# Reading an antibody interface on BTH_I0359

A glutamine flanked by phenylalanines projects from a helical stretch of BTH_I0359, a protein from Burkholderia thailandensis. The starting antibody Fv covered this patch with its heavy chain, while its light chain reached the neighboring loops and strand. All structures and outcomes here were computed, so they are plausible predictions that no measurement has confirmed.

Target sequence: MQMIYNSPNYCVVEFPPQDGHHAMNSGGYEIVDKNAQREIFIDGELAARFREHVKQLIQAEPSLDEVDEFLGQFDSLMTQPVVLH

Starting design: VH: EVQLVQSGAEVKKPGESLKISCKGSGYDFDLAPMAWVRQMPGKGLEWMGMIQPAIGLIRYSPSFQGQVTISADKSITTAYLQWSSLKASDTAMYYCARIKNRRKSFELYWGQGTLVTVSS VL: DIVMTQTPLSSPVTLGQPASISCRSSQSLLVNDGNAALSWLQQRPGQPPRLLIYKVSNRASGVPDRFSGSGAGTDFTLKISRVEAEDVGVYYCMQDRLAPITFGGGTKVEIK

Predicted starting complex, target first:
Amino acid sequence: MQMIYNSPNYCVVEFPPQDGHHAMNSGGYEIVDKNAQREIFIDGELAARFREHVKQLIQAEPSLDEVDEFLGQFDSLMTQPVVLH
Amino acid sequence: EVQLVQSGAEVKKPGESLKISCKGSGYDFDLAPMAWVRQMPGKGLEWMGMIQPAIGLIRYSPSFQGQVTISADKSITTAYLQWSSLKASDTAMYYCARIKNRRKSFELYWGQGTLVTVSS
Amino acid sequence: DIVMTQTPLSSPVTLGQPASISCRSSQSLLVNDGNAALSWLQQRPGQPPRLLIYKVSNRASGVPDRFSGSGAGTDFTLKISRVEAEDVGVYYCMQDRLAPITFGGGTKVEIK
């Protein structure tokens, strides 16, 4: 797994597909809202669409605020609390 | 200016299908999720579910999972709420709402509502 | 799901007197910056809801200063310092800490 984005407000972790005991089926992305201590995991076709959106966003050379705004649209869809240390 | 314009009132019979719409303007449709909220006659507000249009991620409230279908068409900035077979208990006002959370602010805009009446 | 419990169900108020509405959540709505994911909505008769207060105590644009919000954690209060005729309607608390978004049952404010 690899952290691909880290700001004061959000982080995104990429989980590539792995051979072996199938802890992760197809890989995906974890989007963490640090302020509210919550997260969402995206896999399958949604992960592919998310990856494509991120590619297009990066090509526009966005600021941290612009990436945070993109990630912030997932806030109201997050169902899982997370404990940050 | 953010505006949410919903389709007009509907009078239906039980068993009929229905798809109502909410067209958003004045913002980037892909960057803000759209929620659907039910208000039964004389009752409070119930969150039905939400769609994030950029990637098509949908979350339903457990009470509405399997009861309705939420969708969006990004090319015309429109969200939809759909029933395959209406029941009399689906009689209600239905609102769309745009939610945008920011670090130091919060935006919540509402459509004008679509009244759905289902009676035999 | 986070359950939002709102009291009273009805608040008949003499014009010019204060009103106070309570909202309790089944779990903490606190976020790291000391705010909470709690909003208040106003629904006037025959109208859609509108945002009144967000993040506990912040008035939305165009909301008069007679409306104030307070609270922390699981207990929140909306106050109207002097009720006016235009304040008639139903008030809801709403949480967006965790999906699904949930509402309180509503409090009807009316002039007696």
């Amino acid at each position: 797994m690899q952290m691909i984005y880290n700001s004061p407000n959000y982080c995104v972790v990429e989980f590539p597909p792995q051979d072996g005991h199938h802890a992760m089926n197809s890989g995906g992305y974890e989007i963490v809202d640090k302020n509210a201590q919550r997260e969402i995991f995206i896999d399958g076709e949604l992960a592919a669409r998310f990856r494509e959106h991120v590619k297009q966003l990066i090509q526009a050379e966005p600021s941290l605020d612009e990436v945070d705004e993109f990630l912030g649209q997932f806030d109201s869809l997050m169902t899982q609390p997370v404990v940050l240390h | 200016e953010v505006q949410l314009v919903q389709s007009g009132a509907e009078v239906k019979k039980p068993g009929e299908s229905l798809k109502i719409s909410c067209k958003g303007s004045g913002y980037d449709f892909d960057l803000a999720p759209m929620a659907w909220v039910r208000q039964m006659p004389g009752k409070g507000l119930e969150w039905m579910g939400m769609i994030q249009p950029a990637i098509g991620l949908i979350r339903y409230s457990p009470s509405f999972q399997g009861q309705v279908t939420i969708s969006a068409d990004k090319s015309i900035t429109t969200a939809y709420l759909q029933w395959s077979s209406l029941k009399a208990s689906d009689t209600a006002m239905y609102y769309c709402a745009r939610i945008k959370n920011r670090r130091k602010s919060f935006e919540l805009y509402w459509g004008q509502g679509t009244l759905v009446t289902v009676s035999s | 799901d986070i359950v939002m419990t709102q009291t009273p169900l009805s608040s008949p108020v003499t014009l010019g007197q204060p009103a106070s509405i309570s909202c309790r959540s089944s779990q903490s709505l606190l976020v790291n910056d000391g705010n909470a994911a709690l909003s208040w909505l106003q629904q006037r008769p025959g109208q859609p809801p509108r945002l009144l207060i967000y993040k506990v105590s912040n008035r939305a644009s165009g909301v008069p200063d007679r409306f104030s919000g307070s609270g922390a954690g699981t207990d929140f209060t909306l106050k109207i310092s002097r009720v006016e005729a235009e304040d008639v309607g139903v008030y809801y608390c709403m949480q967006d800490r965790l999906a699904p978004i949930t509402f309180g049952g509503g409090t009807k404010v009316e002039i007696k």

Residues are numbered sequentially along each chain, which makes the target's glutamine Gln73. Each mutant was built on, and compared with, the best design so far, called the template.

## CDR-H2 and the rim of the site

The first mutant combined heavy-chain D30L and A54P with light-chain N32K, and was predicted to destabilize the complex. Heavy-chain Pro54 rested on target His53 in place of a backbone hydrogen bond, and Leu30 found no lasting partner. Light-chain Lys32 kept the backbone pairing with target Asn35 but lost the asparagine's hydrogen bonds to target Lys34 and Gln37. No single edit could be blamed, and none was kept.

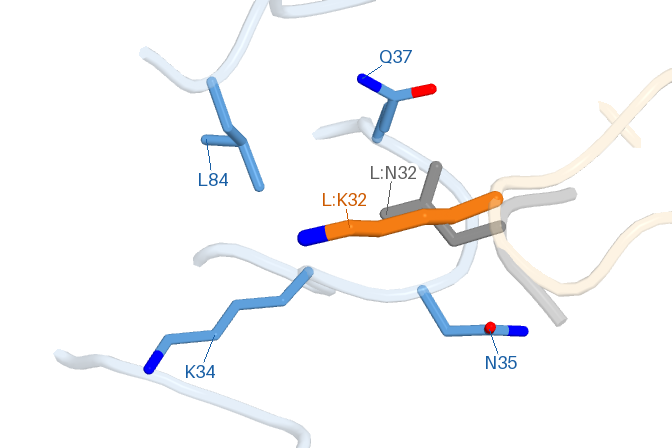
Light-chain N32K near target Lys34, Asn35 and Gln37, with the old side chain gray, the new one orange and the target's residues blue. In every panel, a dashed line is a polar contact in that particular model; a bond that most other predictions lack is treated as absent in the text.

Heavy-chain G56L was neutral by the score and was set aside. Like the glycine, the leucine only grazed target Leu46 and Arg49, so its extra nonpolar surface apparently had little to cover.

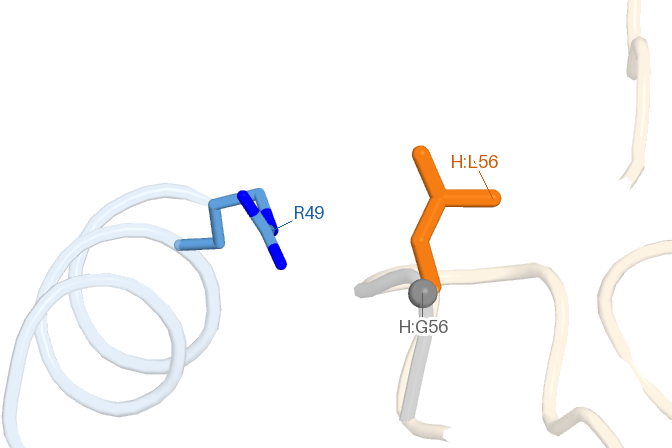
Heavy-chain G56L beside target Arg49.

Heavy-chain G56I also left the predicted stability about the same. Isoleucine did lie against target Arg49, while heavy-chain Pro33 lost contact with target Gln73. Added bulk at position 56 seemed tolerated without being useful, and the glycine stayed.

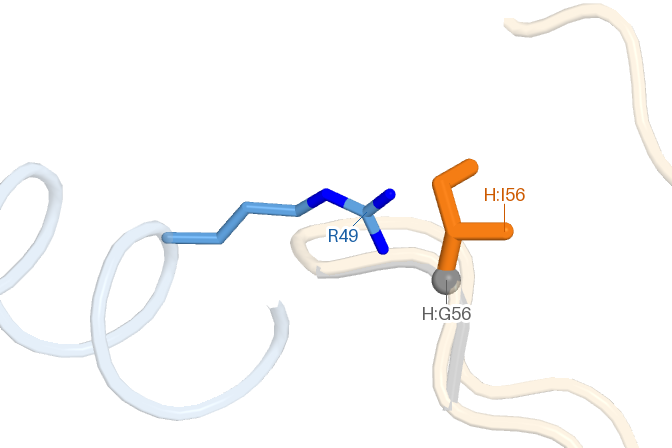
Heavy-chain G56I beside target Arg49.

The calculation was indifferent to light-chain L98M. Leucine had touched target Pro81, whereas the longer, flexible methionine stretched along Thr79, Gln80 and Pro81. Elsewhere, heavy-chain Arg102 lost its salt bridge to target Glu69. Broader contact brought no net gain, and the template was unchanged.

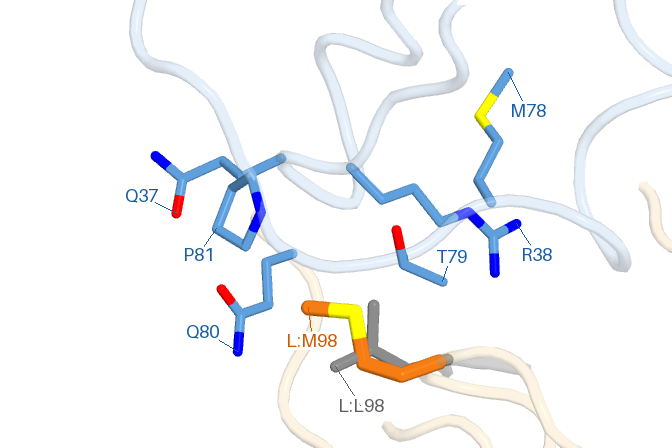
Light-chain L98M alongside target Thr79, Gln80 and Pro81.

Heavy-chain A54T was predicted to stabilize the complex and became the template. Alanine had offered a backbone hydrogen bond to target His53; threonine leaned on that histidine and hydrogen-bonded to target Gln73. Carrying both a methyl and a hydroxyl, it probably suited a spot between a ring and an amide.

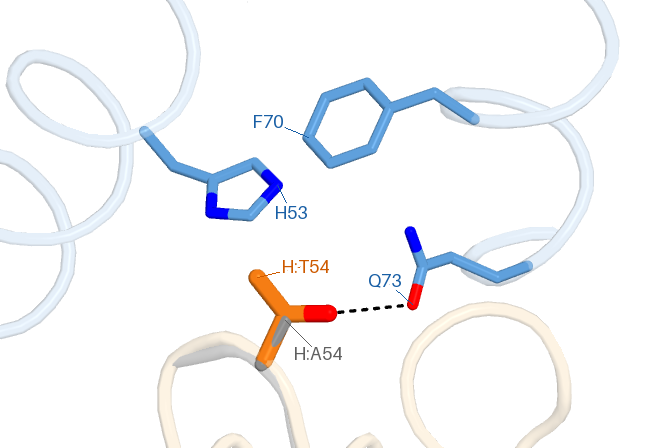
Heavy-chain A54T among target His53, Phe70 and Gln73.

## The loops around target Gln73 and Glu69

Heavy-chain P33N and S105T with light-chain A99S made no appreciable difference to the score and were not retained. Heavy-chain Asn33 replaced proline's packing on target Gln73 with a hydrogen bond to its backbone, but heavy-chain Thr54 lost its own bond to that glutamine, perhaps an even trade. Heavy-chain position 105 still had no lasting contact, and light-chain Ser99 reproduced alanine's contacts with target Leu77 and Met78.

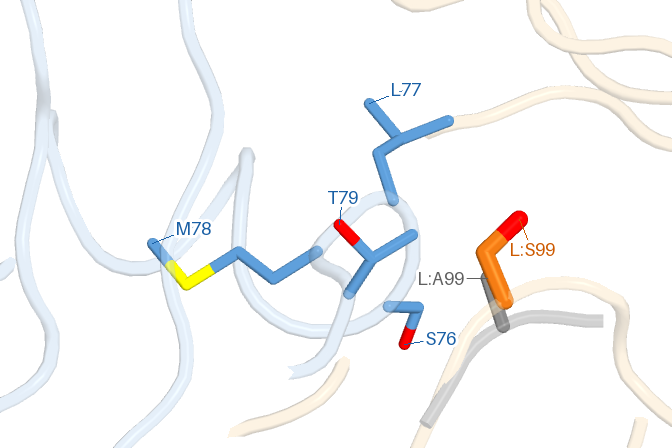
Light-chain A99S near target Leu77 and Met78.

Heavy-chain L31K was neither favored nor disfavored, so the template stood. Leucine had rested on target Phe70, while lysine merely brushed Gln73. New contacts from heavy-chain Leu57 to target Leu46, and from heavy-chain Arg59 to target Ile40 and Phe41, may have compensated.

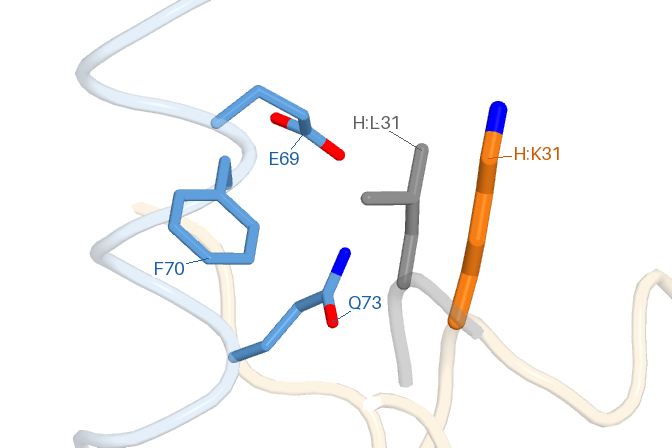
Heavy-chain L31K near target Glu69, Phe70 and Gln73.

A mutant carrying heavy-chain T54A, R102L and R103L was inferior by the score and was dropped. Ala54 gave up threonine's packing and hydrogen bond. In CDR-H3, Leu102 could not form the salt bridge to target Glu69, and Leu103 exchanged a hydrogen bond to target Asn9 for contact with target Asn35. Undoing the threonine probably contributed, leaving the arginines' share uncertain.

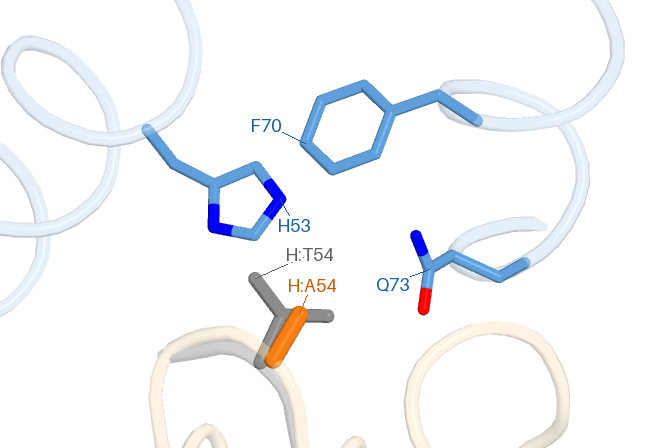
Heavy-chain T54A among target His53, Phe70 and Gln73.

Alone, heavy-chain P33N left the complex about as stable in the prediction and was not adopted. Packing on target Gln73 again gave way to a hydrogen bond with its backbone. An amide must shed water to make such a bond, which may explain the even result.

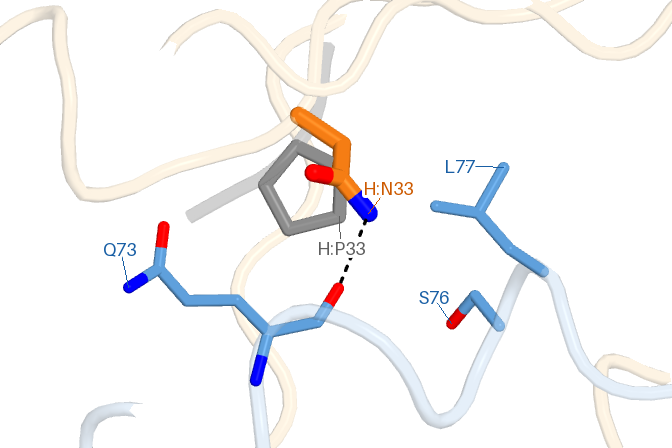
Heavy-chain P33N near target Gln73, Ser76 and Leu77.

The calculation favored heavy-chain D30L and L31K together with light-chain N32K and D96N, and this mutant became the template. Light-chain Asn96 kept the backbone hydrogen bond to target Arg38 and added a bond to Ser76. Light-chain Lys32 remained paired with target Asn35 but gave up the bonds to Lys34 and Gln37. Heavy-chain Leu30 and Lys31 only skimmed target Gln73. The Ser76 bond or the more positive overall charge may have helped, but neither was isolated.

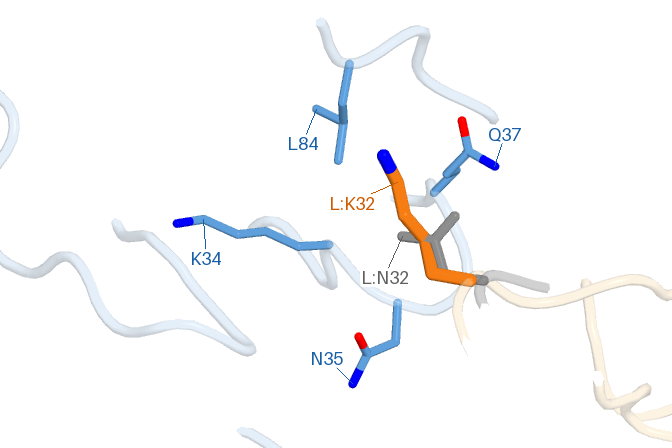
Light-chain N32K near target Lys34, Asn35 and Gln37.

## The CDR3 loops and their neighbors

Heavy-chain R59F and N101H with light-chain L98N and I101H were predicted to destabilize the complex greatly and were discarded. Heavy-chain Phe59 traded target Ile40 for Thr79, and heavy-chain His101 touched target Asp75 without the former hydrogen bond, bonding to Ser76 instead. Light-chain Asn98 shifted from target Pro81 to Gln80. Light-chain His101 also engaged target Ser76, while light-chain Asn96 lost its bond there. Crowding the serine with histidine rings may have disrupted a better polar arrangement.

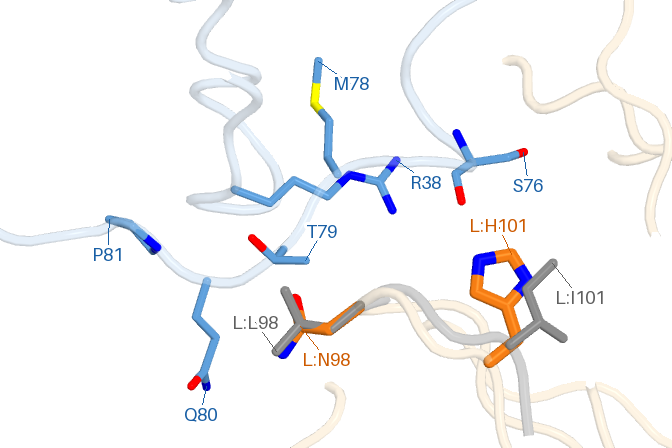
Light-chain L98N and I101H near target Ser76, Gln80 and Pro81.

Heavy-chain I55V, K100N and R102Y with light-chain L98Q were strongly disfavored, leaving the template in place. Heavy-chain Val55 preserved isoleucine's contacts with target Arg49, Phe50 and Phe74, and light-chain Gln98 left target Pro81 to hydrogen-bond with Gln80. Heavy-chain Asn100 lost touch with target Glu69, and Tyr102 only lay against it. Since neutral side chains cannot form salt bridges, the missing charge was a likely cause.

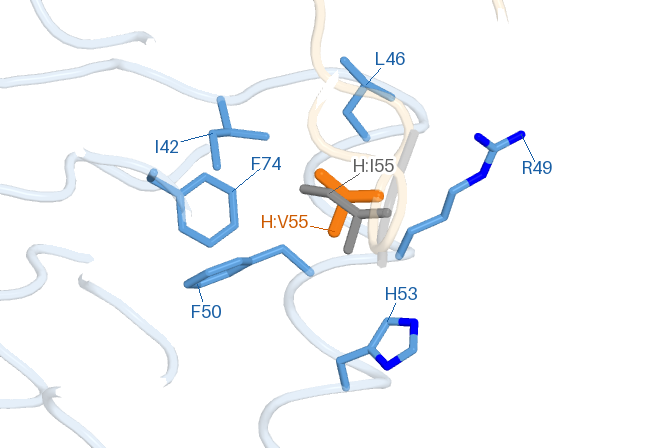
Heavy-chain I55V among target Arg49, Phe50 and Phe74.

The mutant with heavy-chain T54A, K100F and R102G plus light-chain A99S was far inferior by the score and was rejected. Heavy-chain Phe100 offered target Glu69 only a nonpolar ring, and Gly102 made no lasting contact. Heavy-chain Ala54 lost the bond to target Gln73, while light-chain Ser99 behaved like alanine. The repeated loss suggested that Glu69 needed positive partners, although other edits accompanied it each time.

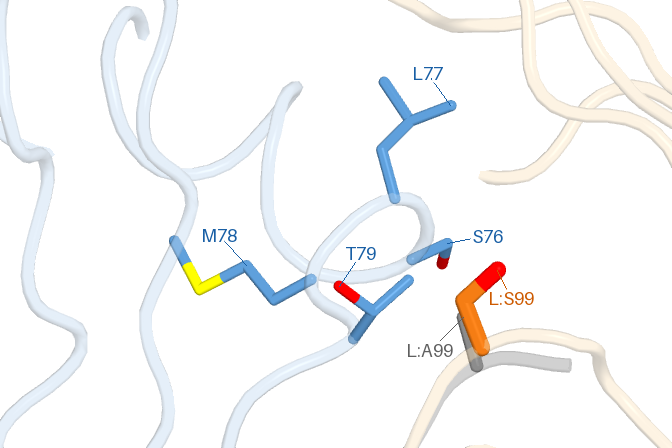
Light-chain A99S beside target Leu77, Met78 and Thr79.

## The surface at target Phe74 and Leu77

Heavy-chain Q52F with light-chain N35S, N96D and A99S was heavily disfavored by the calculation and was not kept. Heavy-chain Phe52 covered target Gln73, Phe74 and Leu77, as glutamine had, but could not hydrogen-bond to Gln73. Light-chain Asp96 lost the bond to target Ser76. Light-chain Ser35 stayed clear of the target, and Ser99 kept alanine's contacts.

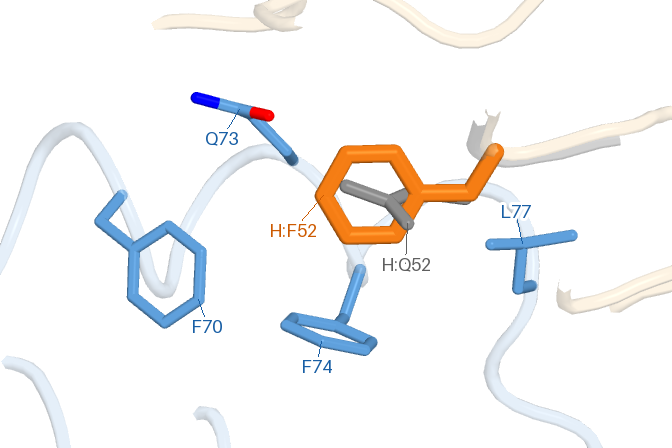
Heavy-chain Q52F against target Gln73, Phe74 and Leu77.

By itself, heavy-chain Q52F was predicted to destabilize the complex severely, so this edit sufficed for a large loss. The ring reached target Phe70 instead of Leu77, and heavy-chain positions 52 and 54 both lost their hydrogen bonds to target Gln73. New backbone bonds from CDR-H1 to that residue evidently did not compensate. The ring was probably a poor fit, and the template was retained.

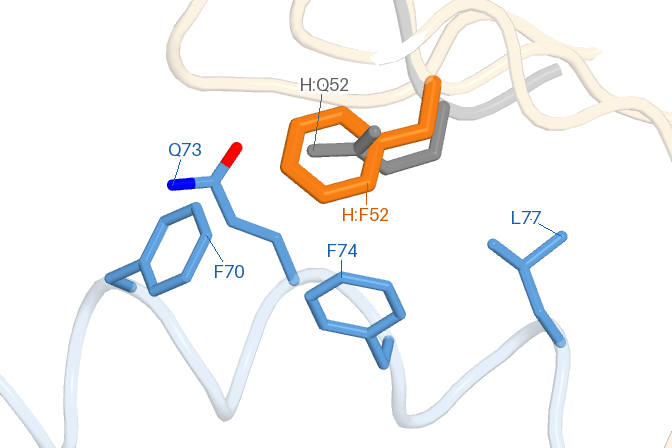
Heavy-chain Q52F with target Phe70, Gln73, Phe74 and Leu77.

Heavy-chain L30D, P33N and Q52Y were also far inferior by the score and were discarded. Asp30 had no lasting partner, and Asn33 bonded to the backbone of target Gln73. Tyr52 covered target Gln73, Phe74 and Leu77, but its hydroxyl did not replace glutamine's hydrogen bond, and heavy-chain Thr54 again lost its own. Aromatic bulk was the likely common problem.

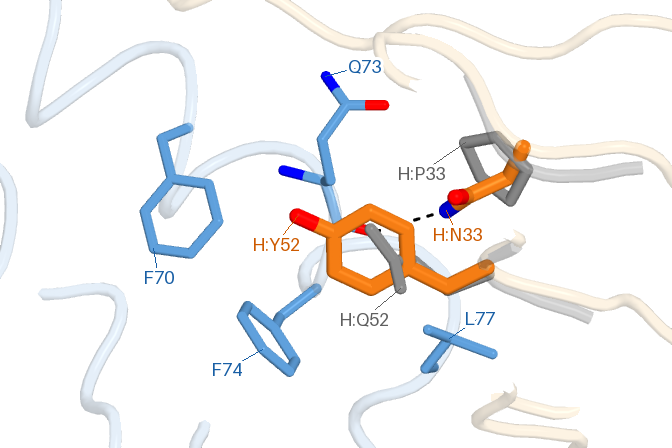
Heavy-chain Q52Y and P33N near target Gln73, Phe74 and Leu77.

Heavy-chain P33N, Q52L and T54P were predicted to stabilize the complex and were carried into the template. Leu52 kept the packing on target Gln73, Phe74 and Leu77, and Pro54 lay against target His53 and Phe70. Neither retained a hydrogen bond to target Gln73, but heavy-chain Asn33 now bonded to both its backbone and its side chain.

The loops appeared to have divided the work, with CDR-H2 covering nonpolar surface and CDR-H1 satisfying the glutamine. Because leucine also lacks a polar group, the aromatic residues had probably suffered from size or shape. Credit belonged to the combination, since P33N alone had been neutral and the other edits were not isolated.

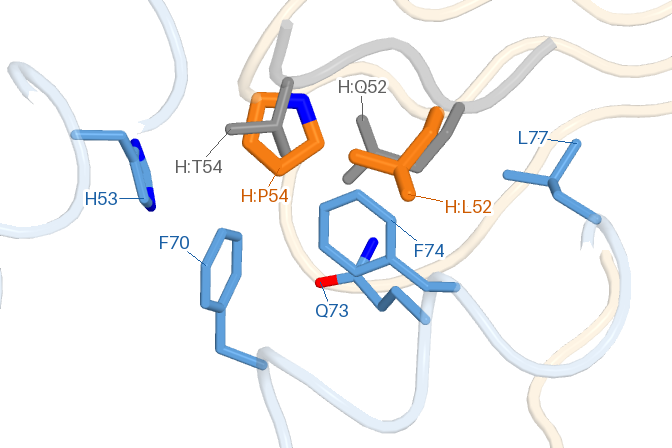
Heavy-chain Q52L and T54P against target His53, Phe70, Gln73, Phe74 and Leu77.

## CDR-L3 at target Ala36 and Arg38

Light-chain R97L was slightly disfavored and was not adopted. Leucine preserved the backbone hydrogen bond to target Arg38 but lost arginine's bond to the backbone of Ala36. Survival of the main-chain contact may explain why the cost was small.

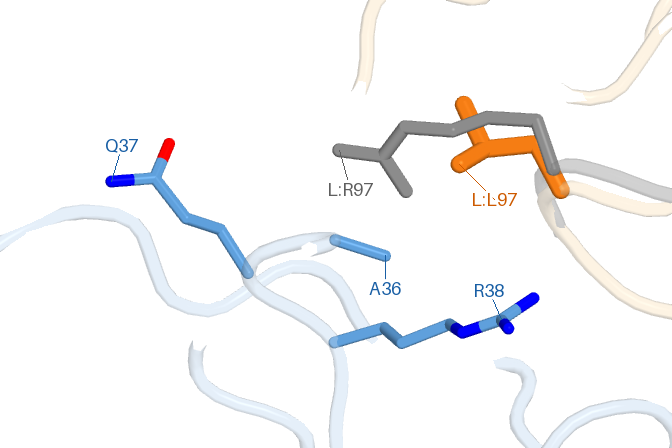
Light-chain R97L beside target Ala36, Gln37 and Arg38.

## The whole interface

The best design carried heavy-chain D30L, L31K, P33N, Q52L and A54P with light-chain N32K and D96N. It was far superior to the start by the score, and its interface was predicted with confidence.

Final design: VH: EVQLVQSGAEVKKPGESLKISCKGSGYDFLKANMAWVRQMPGKGLEWMGMILPPIGLIRYSPSFQGQVTISADKSITTAYLQWSSLKASDTAMYYCARIKNRRKSFELYWGQGTLVTVSS VL: DIVMTQTPLSSPVTLGQPASISCRSSQSLLVKDGNAALSWLQQRPGQPPRLLIYKVSNRASGVPDRFSGSGAGTDFTLKISRVEAEDVGVYYCMQNRLAPITFGGGTKVEIK

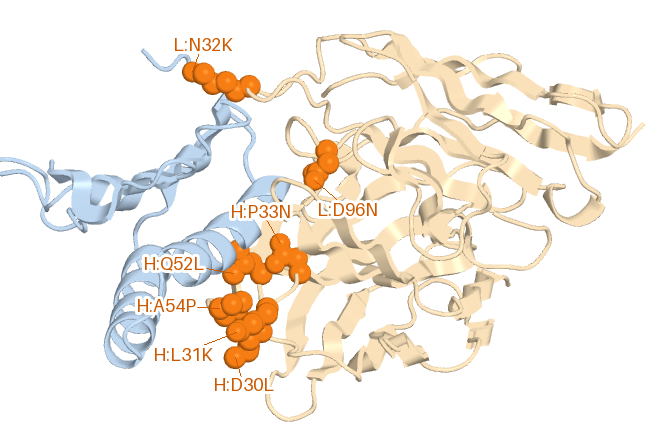
The whole final complex, with the target pale blue, the binder pale orange and side chains that differ from the start as orange spheres.

The predictions favored a binder that gave target Gln73 a hydrogen-bonding partner while covering the surrounding rings and Leu77 with aliphatic side chains. Heavy-chain Asn33 supplied the partner, and heavy-chain Met50, Leu52, Pro54, Ile55 and Leu57 supplied the cover. They also favored designs that kept positive heavy-chain Lys100 and Arg102 beside target Glu69, and polar heavy-chain Asn101 at target Asp75. Light-chain positions 32, 96, 97 and 99 contributed backbone hydrogen bonds, supplemented by an amide at 96 for target Ser76 and arginine at 97 for target Ala36.

The predictions argued against aromatic rings at heavy-chain position 52 and, on evidence from combined edits, against removing the charges near target Glu69 or crowding target Ser76. Larger side chains at heavy-chain position 56 and methionine at light-chain position 98 brought no predicted benefit.